Engineer: The target is acyl carrier protein from Gordonia: MEINKSDIRGILDKYGKLTVAAEEVSDDTDLFTVGLTSHATVNVMLGLEDLYDVEFPEEILKKSTFSSVNSLASALSTLVAAGV

The starting antibody Fv, with heavy (HC) and light (LC) chains each numbered sequentially, is: VH: QVQLQQSDAELVKPGASVKISCKASGYTGPLRSVHWVKQKPEQGLEWIGYINPRAGETKYNEKFKGKATLTADKSSSTAYMQLNSLTSEDSAVYFCKMTASSYWGQGTTLTVSS VL: DIVMTQSQKFMSTSLGNRVSVTCKASQNILSALAWFQQKPGQSPKTLIYSASNRYSGVPDRFTGSGSGTDFTLTINNVQSEDLAEYFCQQVYDDTRTFGGGTKLEIK

A model of the two together, with the target as the first chain:
Amino acid sequence: MEINKSDIRGILDKYGKLTVAAEEVSDDTDLFTVGLTSHATVNVMLGLEDLYDVEFPEEILKKSTFSSVNSLASALSTLVAAGV
Amino acid sequence: QVQLQQSDAELVKPGASVKISCKASGYTGPLRSVHWVKQKPEQGLEWIGYINPRAGETKYNEKFKGKATLTADKSSSTAYMQLNSLTSEDSAVYFCKMTASSYWGQGTTLTVSS
Amino acid sequence: DIVMTQSQKFMSTSLGNRVSVTCKASQNILSALAWFQQKPGQSPKTLIYSASNRYSGVPDRFTGSGSGTDFTLTINNVQSEDLAEYFCQQVYDDTRTFGGGTKLEIK
């Protein structure tokens, strides 16, 4: 199963409170520089957990995991594969 | 493979409370978030809420706030749902489902009868 | 609440055929949709999450597709054990609404 970055961007638009639309953000742009806060990060995490039916383990609940669309996609890909 | 075992069927009078359990087994790891769902034959399925045992965080469908209370015991890998002030409208089958698992609990039938 | 509509309440088919169960959301829910199977007298089983991702142990003849508002569960090569009711559920917001269900009968 592939991680759809369009869905990640949709969740970022819903919960991330970014200063720009998530479609305007490149896959590697640091999300914290475009408005992602610690509080919004929690809500983004929960939205992604619901969408993919996964739970982020404590080991990867760190700033680097949420720093870009690419880092989110990589983390989700790993969690989905482990659930297989 | 994860298995969820729920407590036995309950027959109770209006105004009572019940506590339904959902015990997880068959996997290695901490208890994940547990969701609860109500099913009535003619009213379909309704999501009640979840509990995340890691932080003790709960979230409820607004319809069930004050009706349902969700708790968990990490040491026994068991989630609980307490239903209060029971009426005939609470008669239903209640299911639990753990995050990242395809299998639901077997269901607990609650009958509220005067 | 986000309304999830399964317009076909009942479907009948023959062994080996292909059937499609549809689910429509009242607003864009991205791919935040799950499909469940409930056989008569049994508890539900999740088949699909994130619209198209199969759980381990779910036969590959079950496929999910769609995003946004229109979603489809397709069952290829229908088997006798596929006699069940099929539900969609949006997991986009905290109401987490279910569709009304589609009962599949095998002739």
């Amino acid at each position: 199963m592939e991680i759809n970055k369009s869905d990640i961007r949709g969740i970022l638009d819903k919960y991330g409170k970014l200063t720009v639309a998530a479609e305007e953000v490149s896959d590697d742009t640091d999300l914290f520089t475009v408005g992602l806060t610690s509080h919004a990060t929690v809500n983004v995490m929960l939205g992604l957990e619901d969408l993919y039916d996964v739970e982020f383990p404590e080991e990867i609940l760190k700033k680097s995991t949420f720093s870009s669309v690419n880092s989110l996609a990589s983390a989700l890909s790993t969690l989905v594969a482990a659930g297989v | 493979q994860v298995q969820l075992q729920q407590s036995d069927a309950e027959l109770v009078k209006p105004g009572a409370s019940v506590k339904i359990s959902c015990k997880a087994s068959g996997y290695t790891g901490p208890l994940r978030s547990v969701h609860w769902v109500k099913q009535k034959p003619e009213q379909g399925l309704e999501w009640i809420g979840y509990i995340n045992p890691r932080a003790g965080e709960t979230k409820y469908n607004e319809k069930f706030k004050g009706k349902a209370t969700l708790t968990a015991d990490k040491s026994s890998s068991t989630a609980y749902m307490q239903l209060n002030s029971l009426t005939s409208e609470d008669s239903a089958v209640y299911f639990c489902k753990m995050t990242a698992s395809s299998y639901w609990g077997q269901g607990t039938t609650l009958t509220v009868s005067s | 609440d986000i309304v999830m509509t399964q317009s076909q309440k009942f479907m009948s088919t023959s062994l080996g055929n292909r059937v499609s169960v549809t689910c429509k959301a009242s607003q864009n829910i991205l791919s935040a949709l799950a499909w469940f199977q409930q056989k008569p007298g049994q508890s539900p089983k999740t088949l699909i999450y994130s619209a198209s991702n199969r759980y381990s142990g779910v036969p590959d003849r079950f496929t999910g597709s769609g995003s946004g508002t229109d979603f489809t569960l397709t069952i290829n090569n229908v088997q006798s054990e596929d006699l069940a009711e099929y539900f969609c559920q949006q997991v986009y917001d905290d109401t987490r609404t279910f569709g009304g269900g589609t009962k599949l009968e095998i002739k």

Analyst: All structures and binding outcomes here are computed predictions, not measurements.

Engineer: The first step is LC A32F+V91N. A32 in CDR-L1 rests against target L51, and V91 in CDR-L3 grazes target D50 and L51. Which direction does binding move?

Analyst: Sharply downward, most likely. No reliable bound arrangement emerges. A ring may crowd the alanine's space, but either mutation could be responsible.

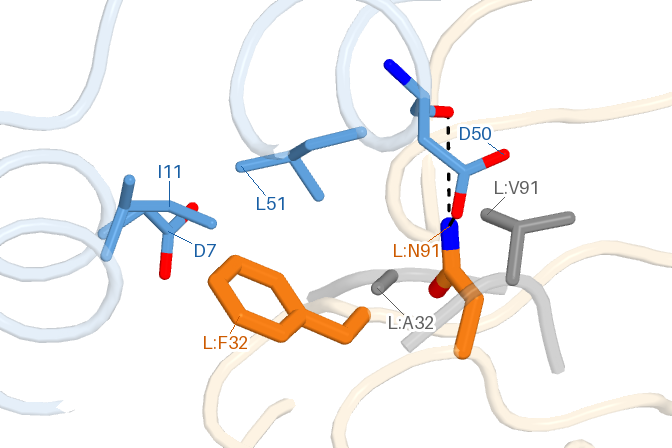
LC A32F+V91N by target D7, I11, D50 and L51, with old side chains gray, new ones orange and target residues blue. In every panel, a dashed line is a polar contact in that particular model; the text counts only contacts that most of the models share.

Engineer: LC D93 in CDR-L3 just brushes target K14. How does D93Q fare against the reference, our best design so far?

Analyst: Likely worse. Glutamine also only brushes K14, while LC D94 now sits near the like-charged target D50. Losing a mild attraction to the lysine may contribute.

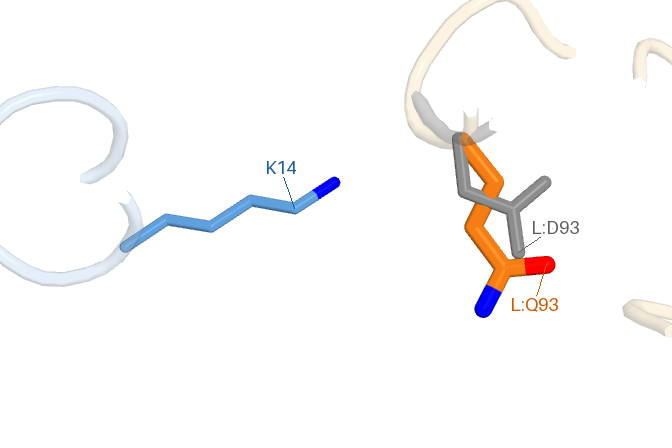
LC D93Q beside target K14.

Engineer: HC N52 in CDR-H2 skims target E55, and HC T99 in CDR-H3 lies against target D53, V54 and E55. Would you expect N52D+T99R to loosen the hold?

Analyst: No, it is predicted to tighten it, and the pair becomes the reference. R99 keeps those contacts, forms salt bridges with target D50 and D53, and hydrogen-bonds to the target's E49 backbone. D52 sits awkwardly near the acidic target E49 and E55, so arginine seems the likelier contributor, though neither is isolated.

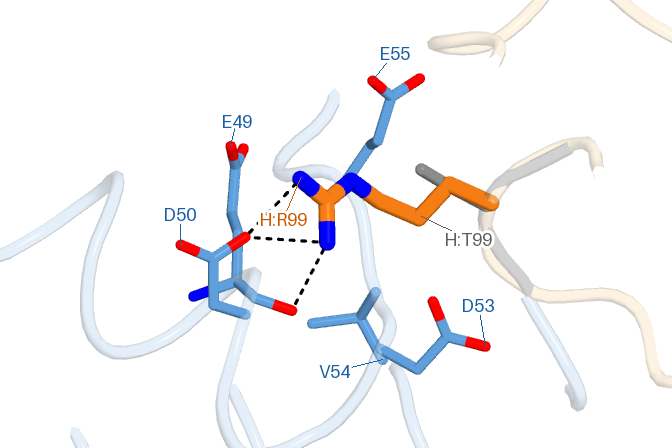
HC T99R among target E49, D50, D53, V54 and E55.

Engineer: Does HC R99N, replacing that arginine and its salt bridges, cost us anything?

Analyst: Yes, a large predicted loss. Asparagine manages only a hydrogen bond to target E55. It presumably lacks the reach and charge to engage the whole acidic cluster.

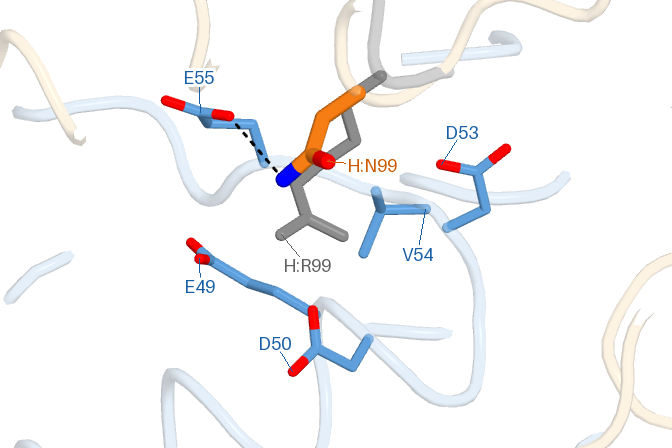
HC R99N with target E49, D50, D53, V54 and E55.

Engineer: Next, HC R32I plus LC Y92G. R32 in CDR-H1 leans on target E55. Y92 in CDR-L3 lies against target K14 and hydrogen-bonds to it through its backbone. Stronger or weaker?

Analyst: Much weaker, in the prediction, with no dependable placement on the target. Glycine removes the ring beside K14 and may slacken the loop, but the two effects can't be separated.

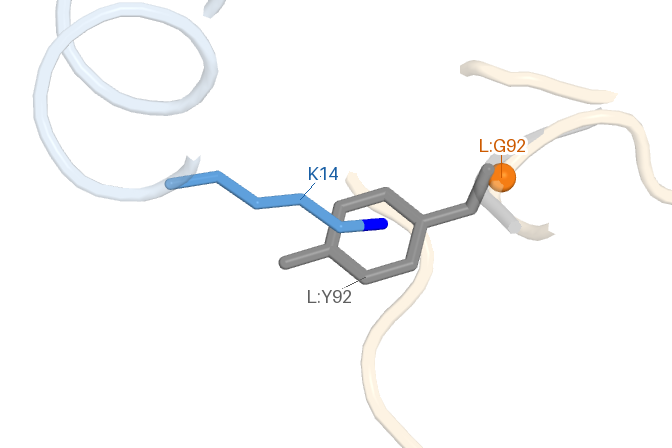
LC Y92G near target K14.

Engineer: LC S31 in CDR-L1 hydrogen-bonds to target D7 through both backbone and side chain, and LC D93 is at the edge of target K14. How does binding shift with S31R+D93R?

Analyst: It would likely weaken. R31 forms a salt bridge with D7, but the serine's hydrogen bonds go, and R93 brings positive charge near K14. Light-chain contacts with target I11, L51 and V80 also disappear. One salt bridge apparently can't make up for all that.

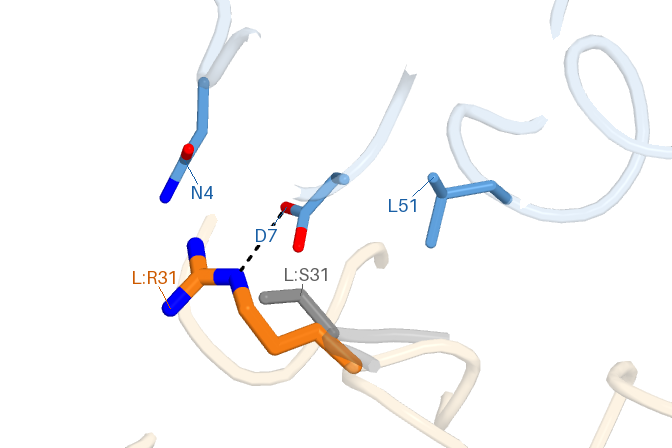
LC S31R with target N4, D7 and L51.

Engineer: HC R54 in CDR-H2 forms salt bridges with target E49 and E55 and hydrogen-bonds to the target's F56 backbone. LC A32 touches target L51. Which way does binding go with HC R54L plus LC A32E?

Analyst: Far downward, most likely, and the model finds no convincing complex. Leucine can't make those polar bonds, and glutamate puts a charge beside a hydrophobic residue. Either could be enough.

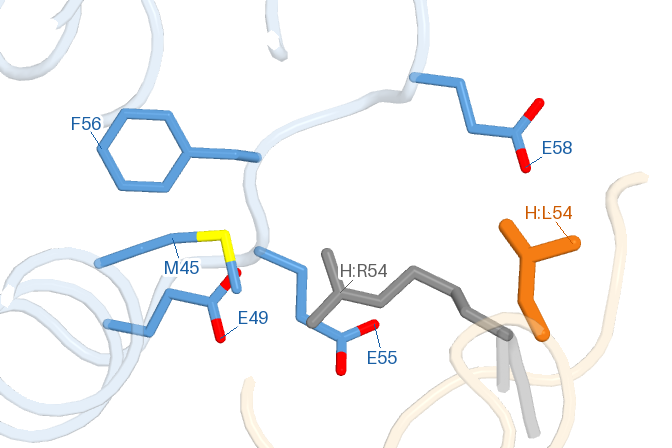
HC R54L, laid onto the earlier design's pose, with target M45, E49, E55, F56 and E58.

Engineer: HC S101 in CDR-H3 has only a glancing contact with target D53. How does S101K compare with the reference?

Analyst: Likely worse. Lysine gains no salt bridge, while HC R54 loses its bridge to target E55, and LC A32 and S50 lose packing against target L51. The local contact doesn't explain those distant changes.

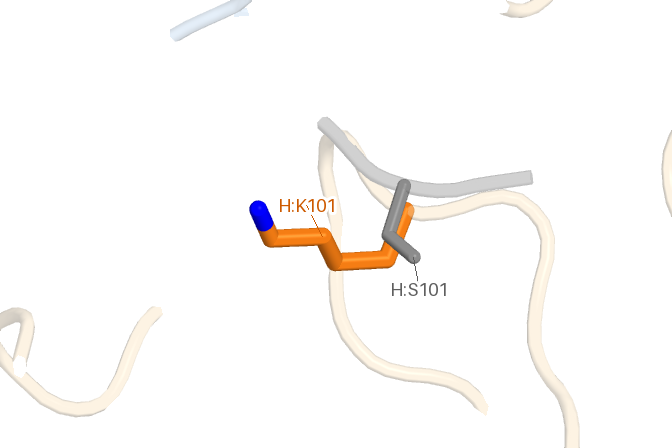
HC S101K, with no target residue close enough to be drawn.

Engineer: HC A55 in CDR-H2 has no consistent contact with the target. Would A55F loosen the hold?

Analyst: No, the predicted hold tightens, and this becomes the reference. The ring reaches target M45 and L61, although LC Y49 loses touch with target V80. The gain probably comes from covering hydrophobic surface that alanine couldn't reach.

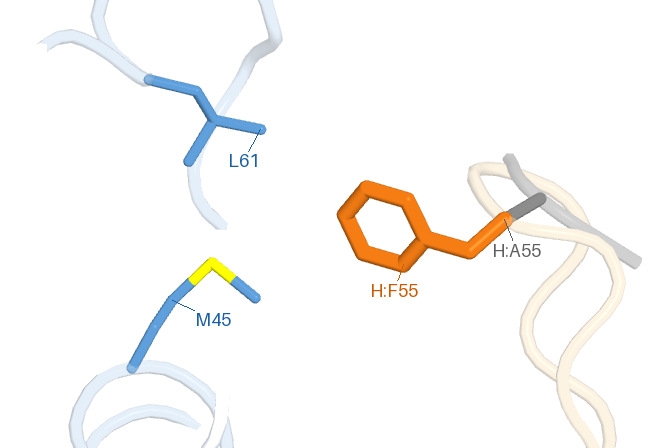
HC A55F with target M45 and L61.

Engineer: LC L30 in CDR-L1 nestles against target G10 and I11. Is there a cost to L30N?

Analyst: Yes, predicted binding drops. Asparagine makes no lasting contact, LC S31 loses its backbone bond to target D7, and LC A32 leaves target L51. Leucine's nonpolar fit seems to steady the whole loop.

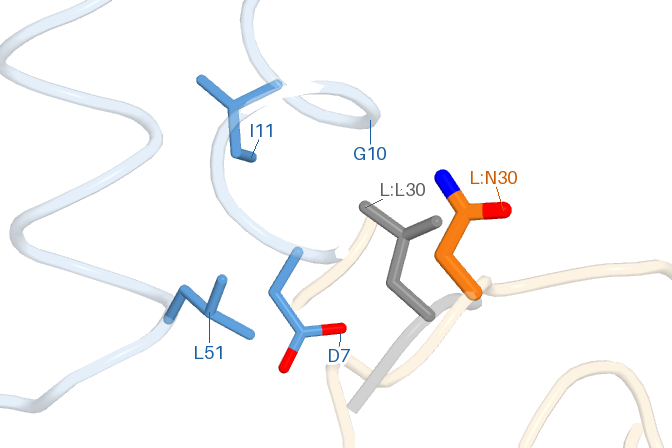
LC L30N with target D7, G10, I11 and L51.

Engineer: HC R99 now bridges to target E49, D50 and E55, while HC S101 grazes target D53. Is R99G+S101N stronger or weaker?

Analyst: Weaker, by the prediction. G99 only skims D53, N101 only skims target G83, and light-chain packing on target L51, Y52 and D53 thins. The missing salt bridges are a plausible cause, as with R99N, though N101 may contribute.

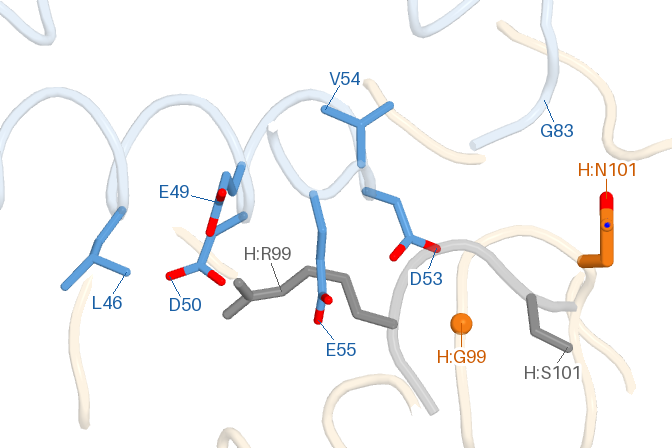
HC R99G+S101N with target L46, E49, D50, D53, V54, E55 and G83.

Engineer: How would binding shift if that same bridging arginine became lysine, HC R99K?

Analyst: It would probably not shift, so R99 stays. Lysine still lies along target E49, D53, V54 and E55, bridges to D50 and hydrogen-bonds to the E49 backbone. Length and positive charge appear to matter more than the number of salt bridges.

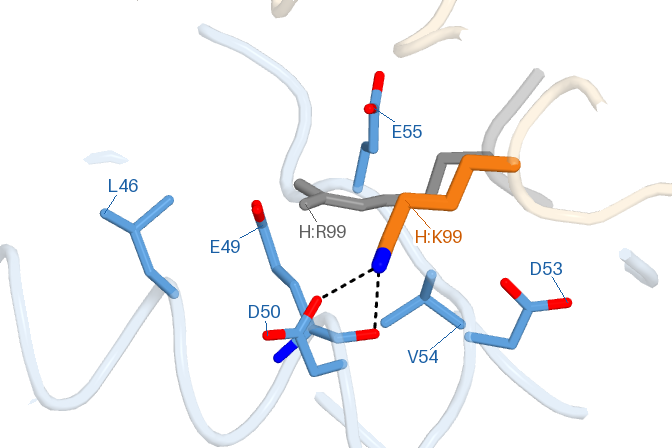
HC R99K with target L46, E49, D50, D53, V54 and E55.

Engineer: HC R32 lies against target E55, and LC R96 in CDR-L3 forms a salt bridge with target D50. Where does HC R32E plus LC R96K take binding?

Analyst: Probably nowhere, and the reference stands. K96 preserves the bridge, and E32 still touches E55 despite their like charges. Charge at HC 32 therefore seems unimportant.

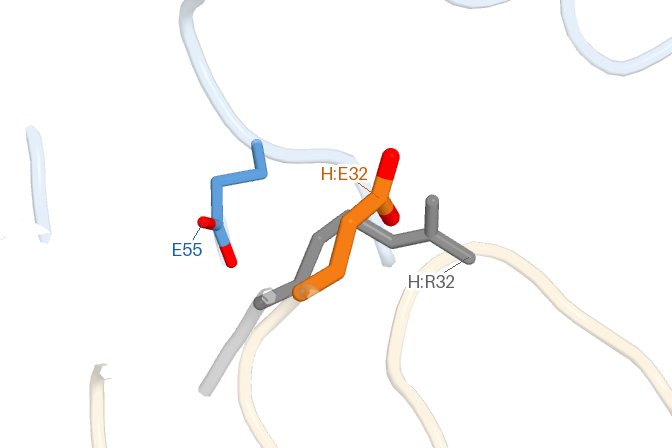
HC R32E beside target E55.

Engineer: LC Y49, a framework residue, sits against target Y52 and D53. How does Y49R fare?

Analyst: Likely better than the reference, which it replaces. Arginine keeps both contacts and adds hydrogen bonds to the backbone of target D53 and V80. LC L30 also reaches target L51, while LC Y55 loses packing on D53. The long side chain seems to preserve the packing while its tip finds backbone oxygens.

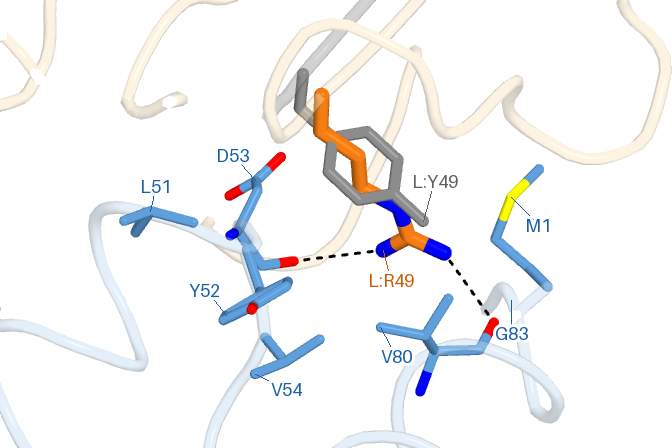
LC Y49R with target M1, L51, Y52, D53, V54, V80 and G83.

Engineer: Back to HC R32, still against target E55. Would R32F loosen the hold?

Analyst: No, the predicted hold is about the same, so R32 stays. The ring touches target E55 and V84, and HC V2 also meets V84. This position looks tolerant, which hints that LC Y92G drove the loss when paired with HC R32I, though isoleucine itself is never tried alone.

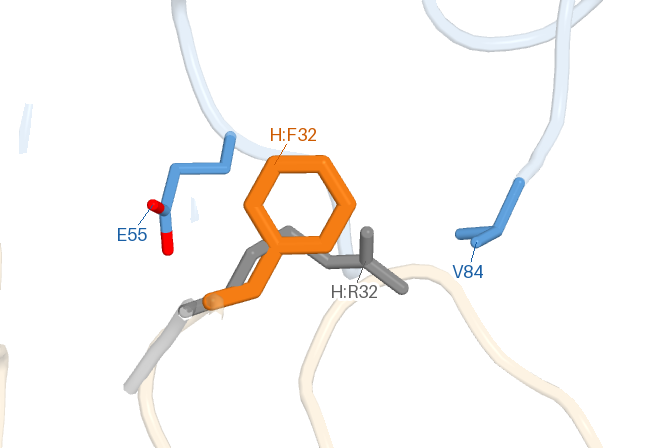
HC R32F with target E55 and V84.

Engineer: LC N53 in CDR-L2 touches target M1. Does N53F cost anything?

Analyst: No cost, and no clear gain in predicted binding, so N53 remains. The ring spreads over target M1, I3, Y52 and V80, but a hydrogen bond to the target's D53 backbone passes from LC R49 to LC Y55. The contacts don't explain why the extra packing brings nothing.

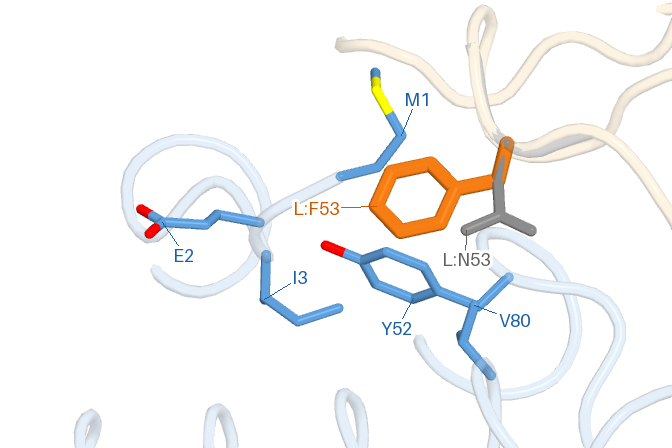
LC N53F with target M1, E2, I3, Y52 and V80.

Engineer: Which design is best overall?

Analyst: The one carrying HC N52D+A55F+T99R and LC Y49R, predicted to bind far better than the start: VH: QVQLQQSDAELVKPGASVKISCKASGYTGPLRSVHWVKQKPEQGLEWIGYIDPRFGETKYNEKFKGKATLTADKSSSTAYMQLNSLTSEDSAVYFCKMRASSYWGQGTTLTVSS VL: DIVMTQSQKFMSTSLGNRVSVTCKASQNILSALAWFQQKPGQSPKTLIRSASNRYSGVPDRFTGSGSGTDFTLTINNVQSEDLAEYFCQQVYDDTRTFGGGTKLEIK

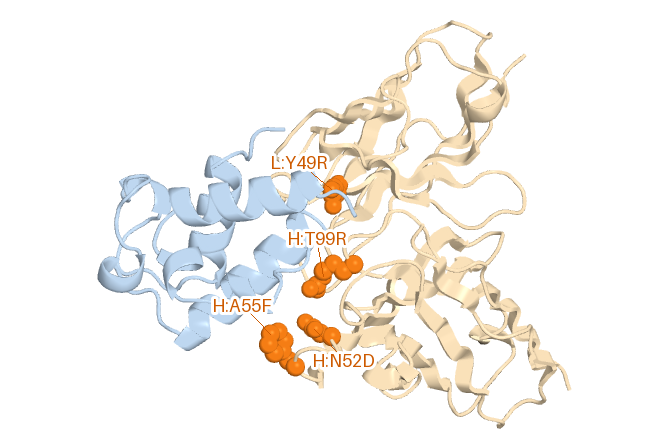
The whole final complex, with the target pale blue, the binder pale orange and side chains that differ from the start as orange spheres.

Engineer: So what does this target want from a binder?

Analyst: The predictions favor well-placed positive charge against its acidic E49, D50, D53 and E55. HC 99 needs a long basic side chain, arginine or lysine. HC R54, HC K97 and a basic residue at LC 96 supply further salt bridges, and arginine at LC 49 bonds to the target's backbone.

Around that, they favor hydrophobic contact, with phenylalanine at HC 55 against target M45 and leucine at LC 30 against target G10, I11 and L51. LC S31, A32 and Y92 look worth keeping, although they change only in paired mutations. HC 32 and LC 53 accept a ring without predicted benefit.

They disfavor short neutral residues at HC 99, a polar replacement for LC L30, and removing the acid at LC 93 near target K14. Adding positive charge where it finds no partner, as at HC 101, is also predicted to weaken binding.